# Reading the interface between a minibinder and a MazF-like toxin

The target, a PemK-like, MazF-like toxin of a type II toxin-antitoxin system: MDRPAPQVGLVIRYDFLWSHERARGYAAGAKERPCVVVAAVTRGPAGETHVLLAPITHAAPRPGAAALAIPPRVARHLGLDDERGYIVADEANTVSWNDPGIVPAMPGERWAYGRLPKGLYEALRSAMLDLVRQGRLTPADREA

The starting minibinder, 63 residues long: MKISDYSDEELLKIVEKMAKKDPFLKRMFKKYMKEIEKMPSAKARANKLRQLAFLMFVYKILR

The site lay between a target helix, carrying R125, M128, L129, V132 and R133, and strands carrying A39, V41, L52 and P139. Binder helix 3 covered this largely hydrophobic surface, helix 2 met target V132 and R133, and the N-terminal loop reached the target's C-terminal tail.

All structures and binding effects described here were predicted by computation, and none was measured. Each design was made from the parent sequence, meaning the best one up to that point.

## Helix 2 and the hydrophobic face of helix 3

R27K changed a helix 2 residue that had no lasting contact with the target. The design was inferior by the score and was dropped. K27 made no stable contact either, while binder L55 gained packing against target P139 and binder R63 came close to target R133. Repulsion between these arginines may have contributed.

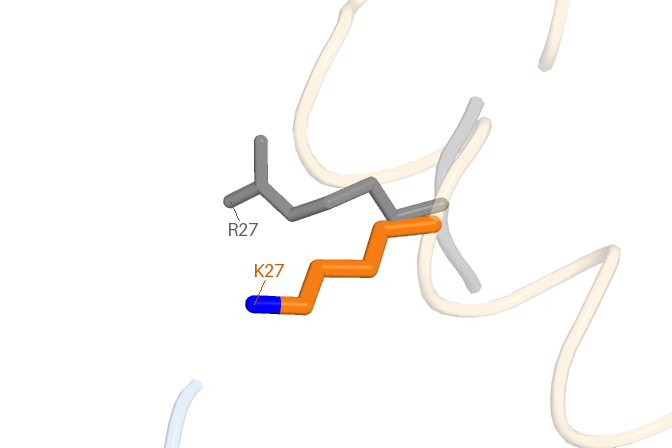
R27K is shown with the old side chain in gray and the new in orange; target residues, otherwise blue, are too distant to appear. These views use one predicted model apiece and draw its polar contacts as dashes; the text follows the consensus of the predictions, so the two can differ.

L62F replaced a helix 3 leucine that nestled against target L52, M128 and L129 and hydrogen-bonded through its backbone to R125. The substitution was computed to be strongly unfavorable. No reliable bound arrangement emerged, which suggested that a larger, rigid ring did not fit the leucine's space.

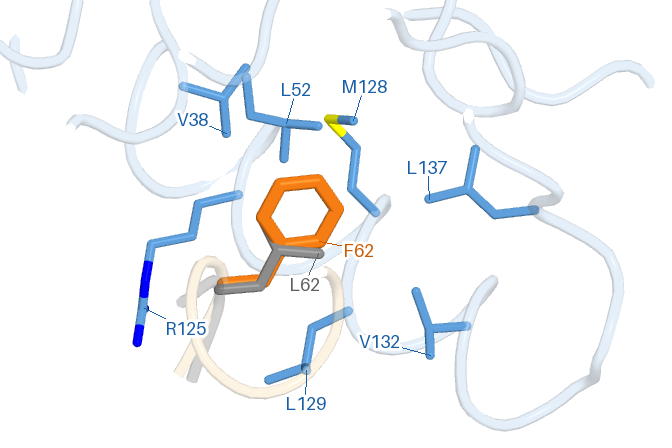
L62F is overlaid on the parent's pose, among target V38, L52, R125, M128, L129, V132 and L137.

F54R+L62A altered the same leucine along with a helix 3 phenylalanine that rested on target P139. The pair was predicted to be highly deleterious, and the binder could not be placed with confidence. Removing hydrophobic bulk at both positions was a plausible cause, though their separate effects were unknown.

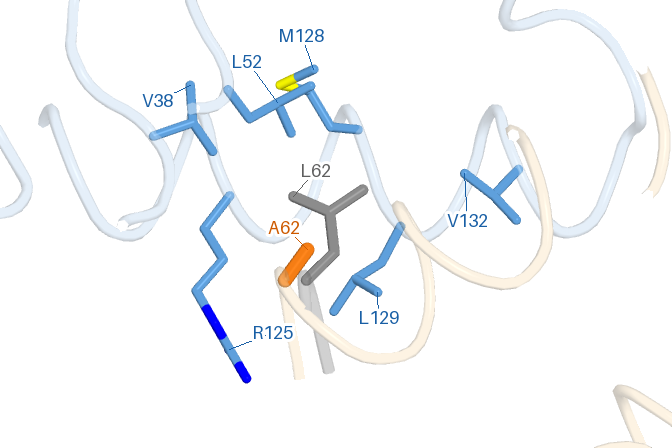
L62A is shown with target V38, L52, R125, M128, L129 and V132.

I3L+F54P again replaced the ring against target P139, together with an N-terminal loop residue that grazed target D141. This design was far inferior by the score and gave no dependable complex. Proline lacks the amide hydrogen needed within a helix and may have distorted helix 3, although I3L could not be cleared of blame.

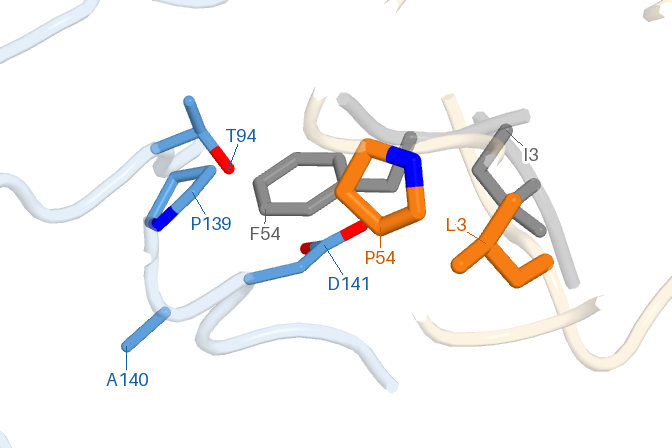
I3L+F54P is shown near target T94, P139, A140 and D141.

F24E, still on the starting sequence, put a carboxylate in place of a helix 2 ring that leaned on target R133. It was predicted to be beneficial, and the design became the parent sequence. E24 held no persistent target contact, so direct interactions did not explain the gain. Longer-range attraction to the arginines of the target helix was one possibility.

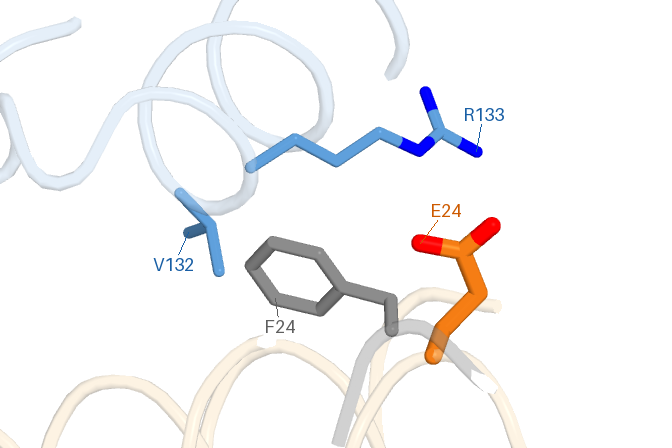
F24E is shown beside target V132 and R133.

## The chain ends and the length of helix 3

K2L replaced an N-terminal lysine that, in this parent, brushed target D141 and A144. The change was computed to be very unfavorable. L2 lay against target H50 and E143, but binder S4 lost its backbone hydrogen bond to target D141, and binder K60 moved away from target R43. A rearranged loop may have cost more than the new packing returned.

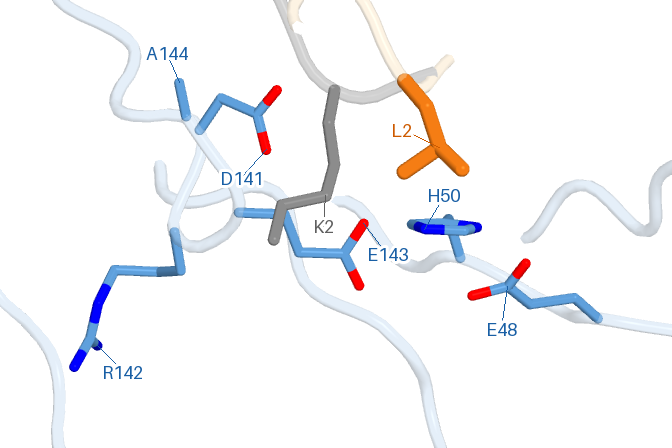
K2L is shown with target E48, H50 and D141 through A144.

Q51D changed a helix 3 glutamine in light contact with target loop residues G135 and L137. By the score, the design was much inferior. D51 formed a salt bridge with target R22 and touched P139, but binder I3 and S4 lost their backbone hydrogen bonds to target D141, and binder F54 came off target L137. The salt bridge apparently did not compensate for the disturbance around it.

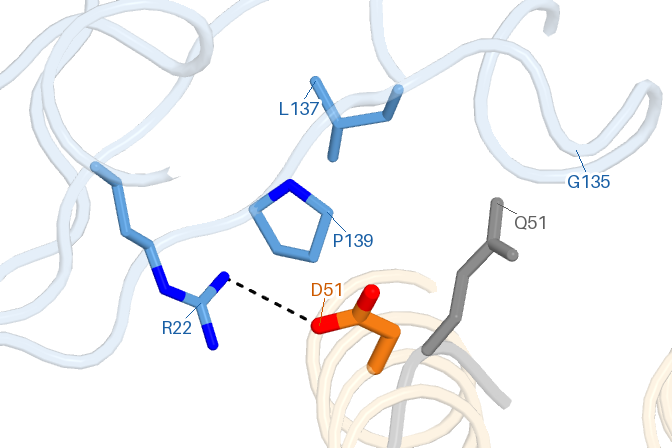
Q51D is shown with target R22, G135, L137 and P139.

R63Y replaced the binder's C-terminal residue, whose backbone hydrogen-bonded to target R125. The prediction was strongly deleterious. Y63 settled against target L129 without that bond, and binder K60 again left the vicinity of target R43. The polar attachment probably mattered more here than added aromatic surface.

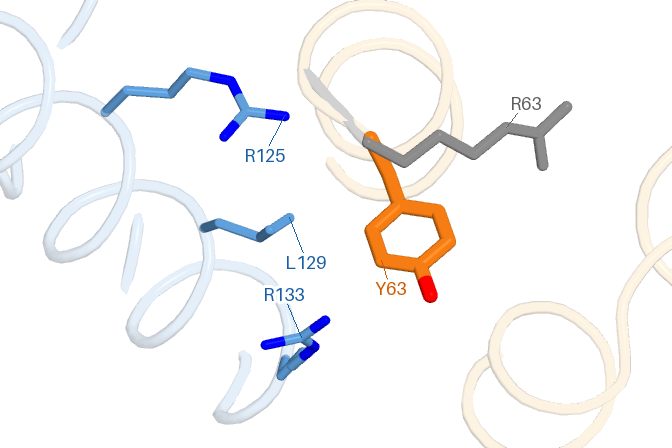
R63Y is shown with target R125, L129 and R133.

Y59D+I61Y altered both flanks of helix 3, where Y59 lay on target L129, V132 and R133, and I61 on target A39, V41 and L52. The combination was computed to be highly unfavorable, and no trustworthy pose was found. A charge against hydrophobic residues, crowding at the strands, or both could have been responsible.

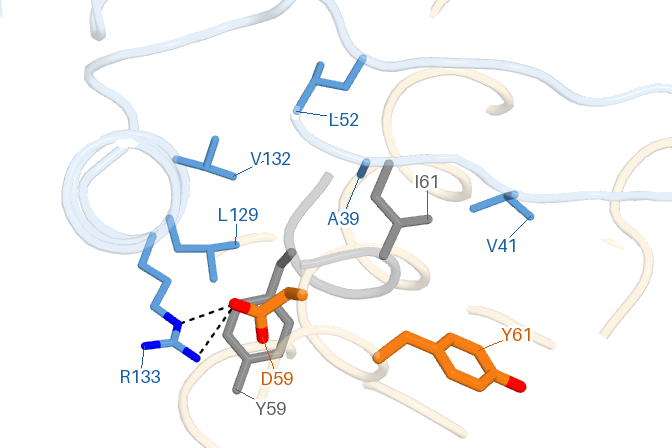
Y59D+I61Y is shown with target A39, V41, L52, L129, V132 and R133.

N47K+Q51H changed two helix 3 residues: N47, without a regular target partner, and Q51, which skimmed target G135 and L137. The design was superior by the score and became the parent sequence, retaining F24E. K47 remained free, whereas H51 hydrogen-bonded to the backbone of target L137 and packed against P139. Binder L62 also reached target V38, and binder K60 drew away from target R43.

Histidine's flat, polar ring plausibly suited a backbone group beside a proline, but its contribution was not separated from that of K47. The backbone bonds from binder I3 and S4 to target D141 disappeared, so they were evidently dispensable in this setting.

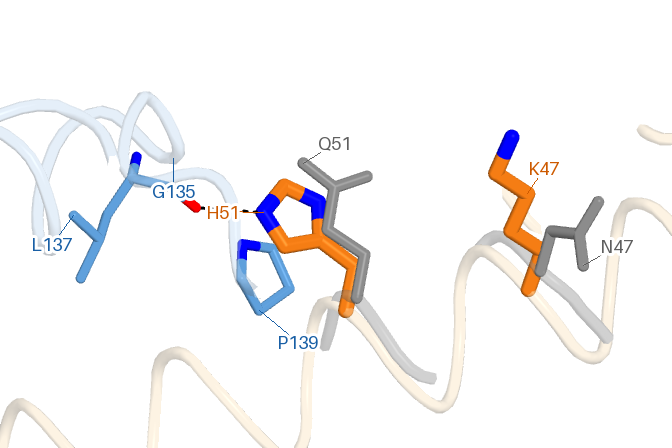
N47K+Q51H is shown with target G135, L137 and P139.

## Helix 2 and the rim of the interface

M28V shortened a helix 2 methionine that only just reached target V132. It was predicted to be strongly deleterious. V28 packed against target R133 instead, a shift that hardly explained so large an effect. Valine branches at its beta carbon and favors helices less than methionine, so it may have unsettled helix 2.

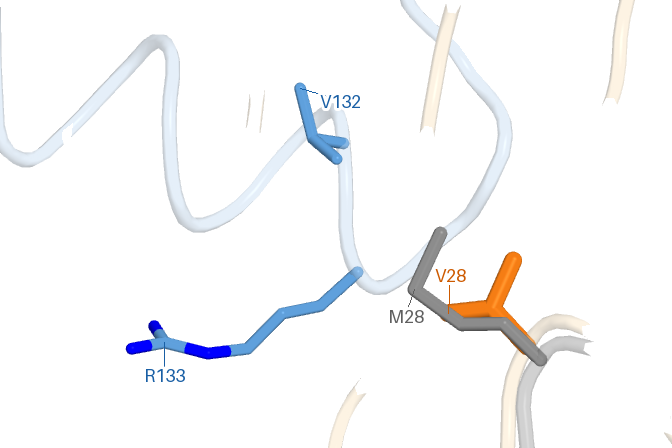
M28V is shown beside target V132 and R133.

Y32F+I61V removed the hydroxyl from a helix 2 tyrosine grazing target G135 and trimmed the isoleucine that now rested on target V41. The pair was predicted to be neutral, and the parent sequence was kept. F32 still grazed G135, and V61 touched target A39 and V41. Both conservative substitutions seemed to preserve the local fit.

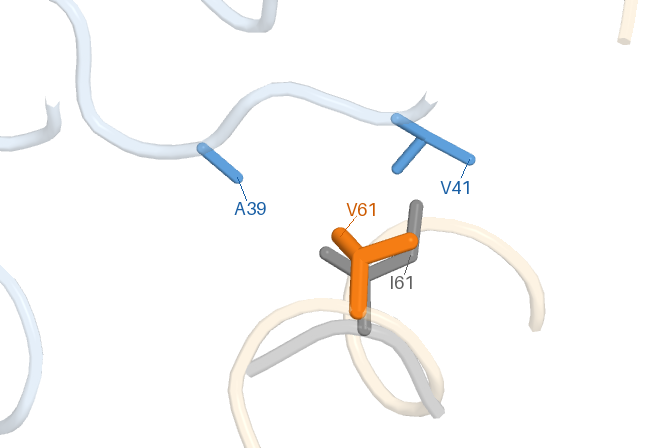
I61V is shown with target A39 and V41.

M28V+A46S combined replacement of the methionine near target V132 with a change at a helix 3 alanine lacking stable target contact. The design was far inferior by the score. V28 again met target R133, and S46 found no partner. Given its effect alone, M28V probably accounted for the loss.

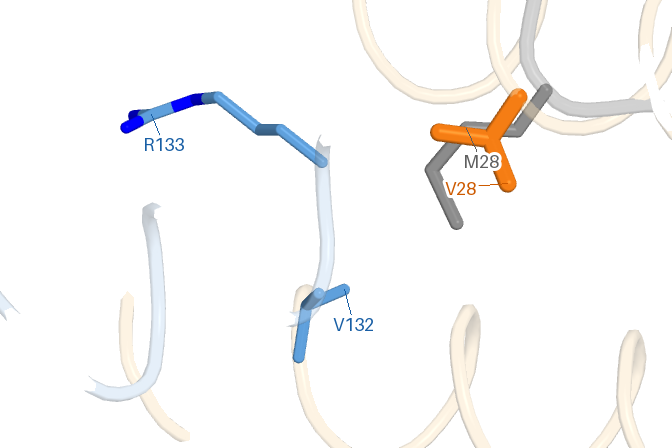
M28V in this design is shown with target V132 and R133.

K30E+Y32F reversed a helix 2 charge that had no consistent target partner and changed the tyrosine at the edge of target G135. The effect was computed to be neither favorable nor unfavorable, and the pair was not retained. E30 stayed unengaged, F32 sat more fully on G135, and binder M1 met target R43. These peripheral contacts seemed to add little.

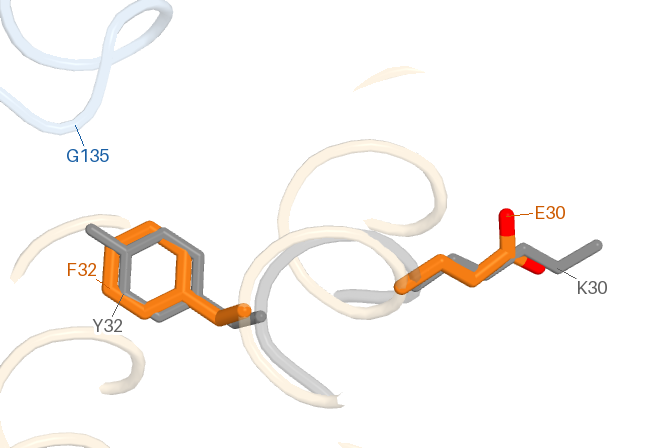
K30E+Y32F is shown with target G135.

K2L was next made in the parent carrying N47K+Q51H, where the lysine lightly touched only target A144. Here it was predicted to be neutral and was not adopted. L2 contacted target H50, and binder M1 contacted target R43. This parent already lacked the bond between binder S4 and target D141, which might explain why the earlier penalty did not recur.

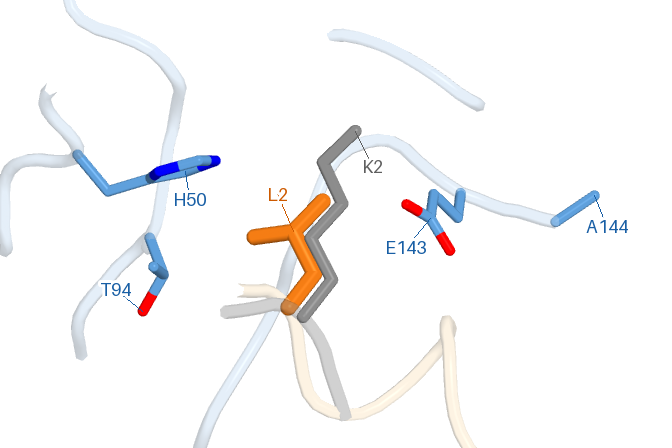
K2L is shown with target H50, T94, E143 and A144.

M28V+M56L replaced the methionine bordering target V132 and another, in helix 3, with no sustained target contact. The design was computed to be very unfavorable. V28 lay against target R133, and L56 stayed out of contact. Binder E24 gained a salt bridge to target R133, while binder M1 and I61 gained packing on target R43 and L52, respectively. These additions apparently failed to offset the cost of valine at position 28.

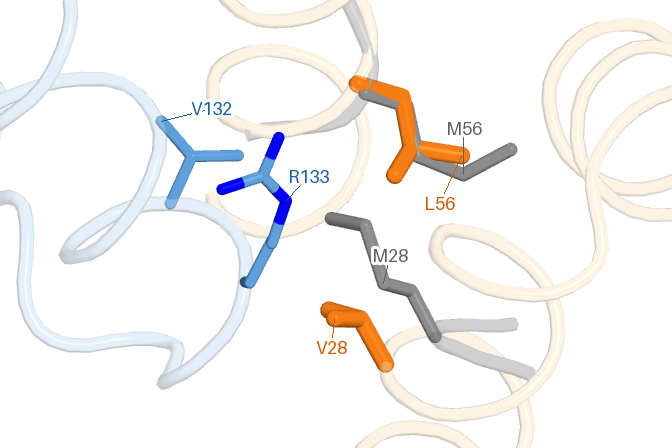
M28V+M56L is shown with target V132 and R133.

K26R+P40G changed a helix 2 lysine and a loop proline, neither in steady touch with the target. By the score it was about level with the parent sequence, which stayed in place. Neither R26 nor G40 engaged the target, consistent with tolerant positions outside the interface.

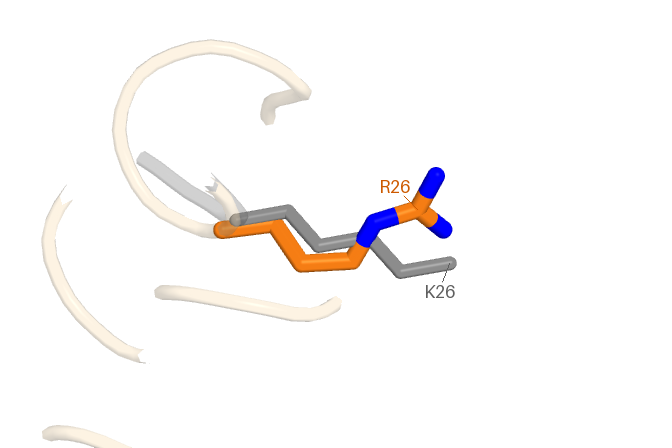
K26R is shown with no target residue near enough to draw.

## The interface as a whole

The best design overall carried F24E+N47K+Q51H. It was far superior to the start by the score, and its interface was predicted with confidence.

Its sequence: MKISDYSDEELLKIVEKMAKKDPELKRMFKKYMKEIEKMPSAKARAKKLRHLAFLMFVYKILR

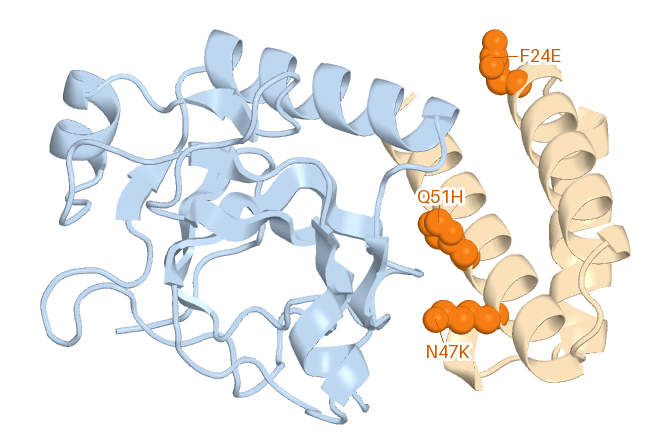
The whole complex is shown with the target in pale blue, the binder in pale orange, and the side chains of F24E+N47K+Q51H as orange spheres.

The predictions favored a hydrophobic face on binder helix 3. F54, L55 and V58 together covered target L52, V132, G135, L137 and P139, while Y59 lay on target L129 and R133. Binder position 61 suited a branched aliphatic residue beside target V41, and position 62 suited leucine against target V38, M128 and L129. Hydrogen bonds secured both ends of this face, from binder H51 to the backbone of target L137, and from the backbones of binder L62 and R63 to target R125. H51 was favored in company with K47, and glutamate was preferred to phenylalanine at binder position 24.

In the binder, the predictions argued against phenylalanine at 62, tyrosine at 63, aspartate at 51, valine at 28 and, less strongly, lysine at 27. Leucine at 2 was neutral at best. They also disfavored the paired substitutions that brought charge or proline into the hydrophobic face, so the modelled interface was best served by keeping that face intact and adjusting the polar residues around it.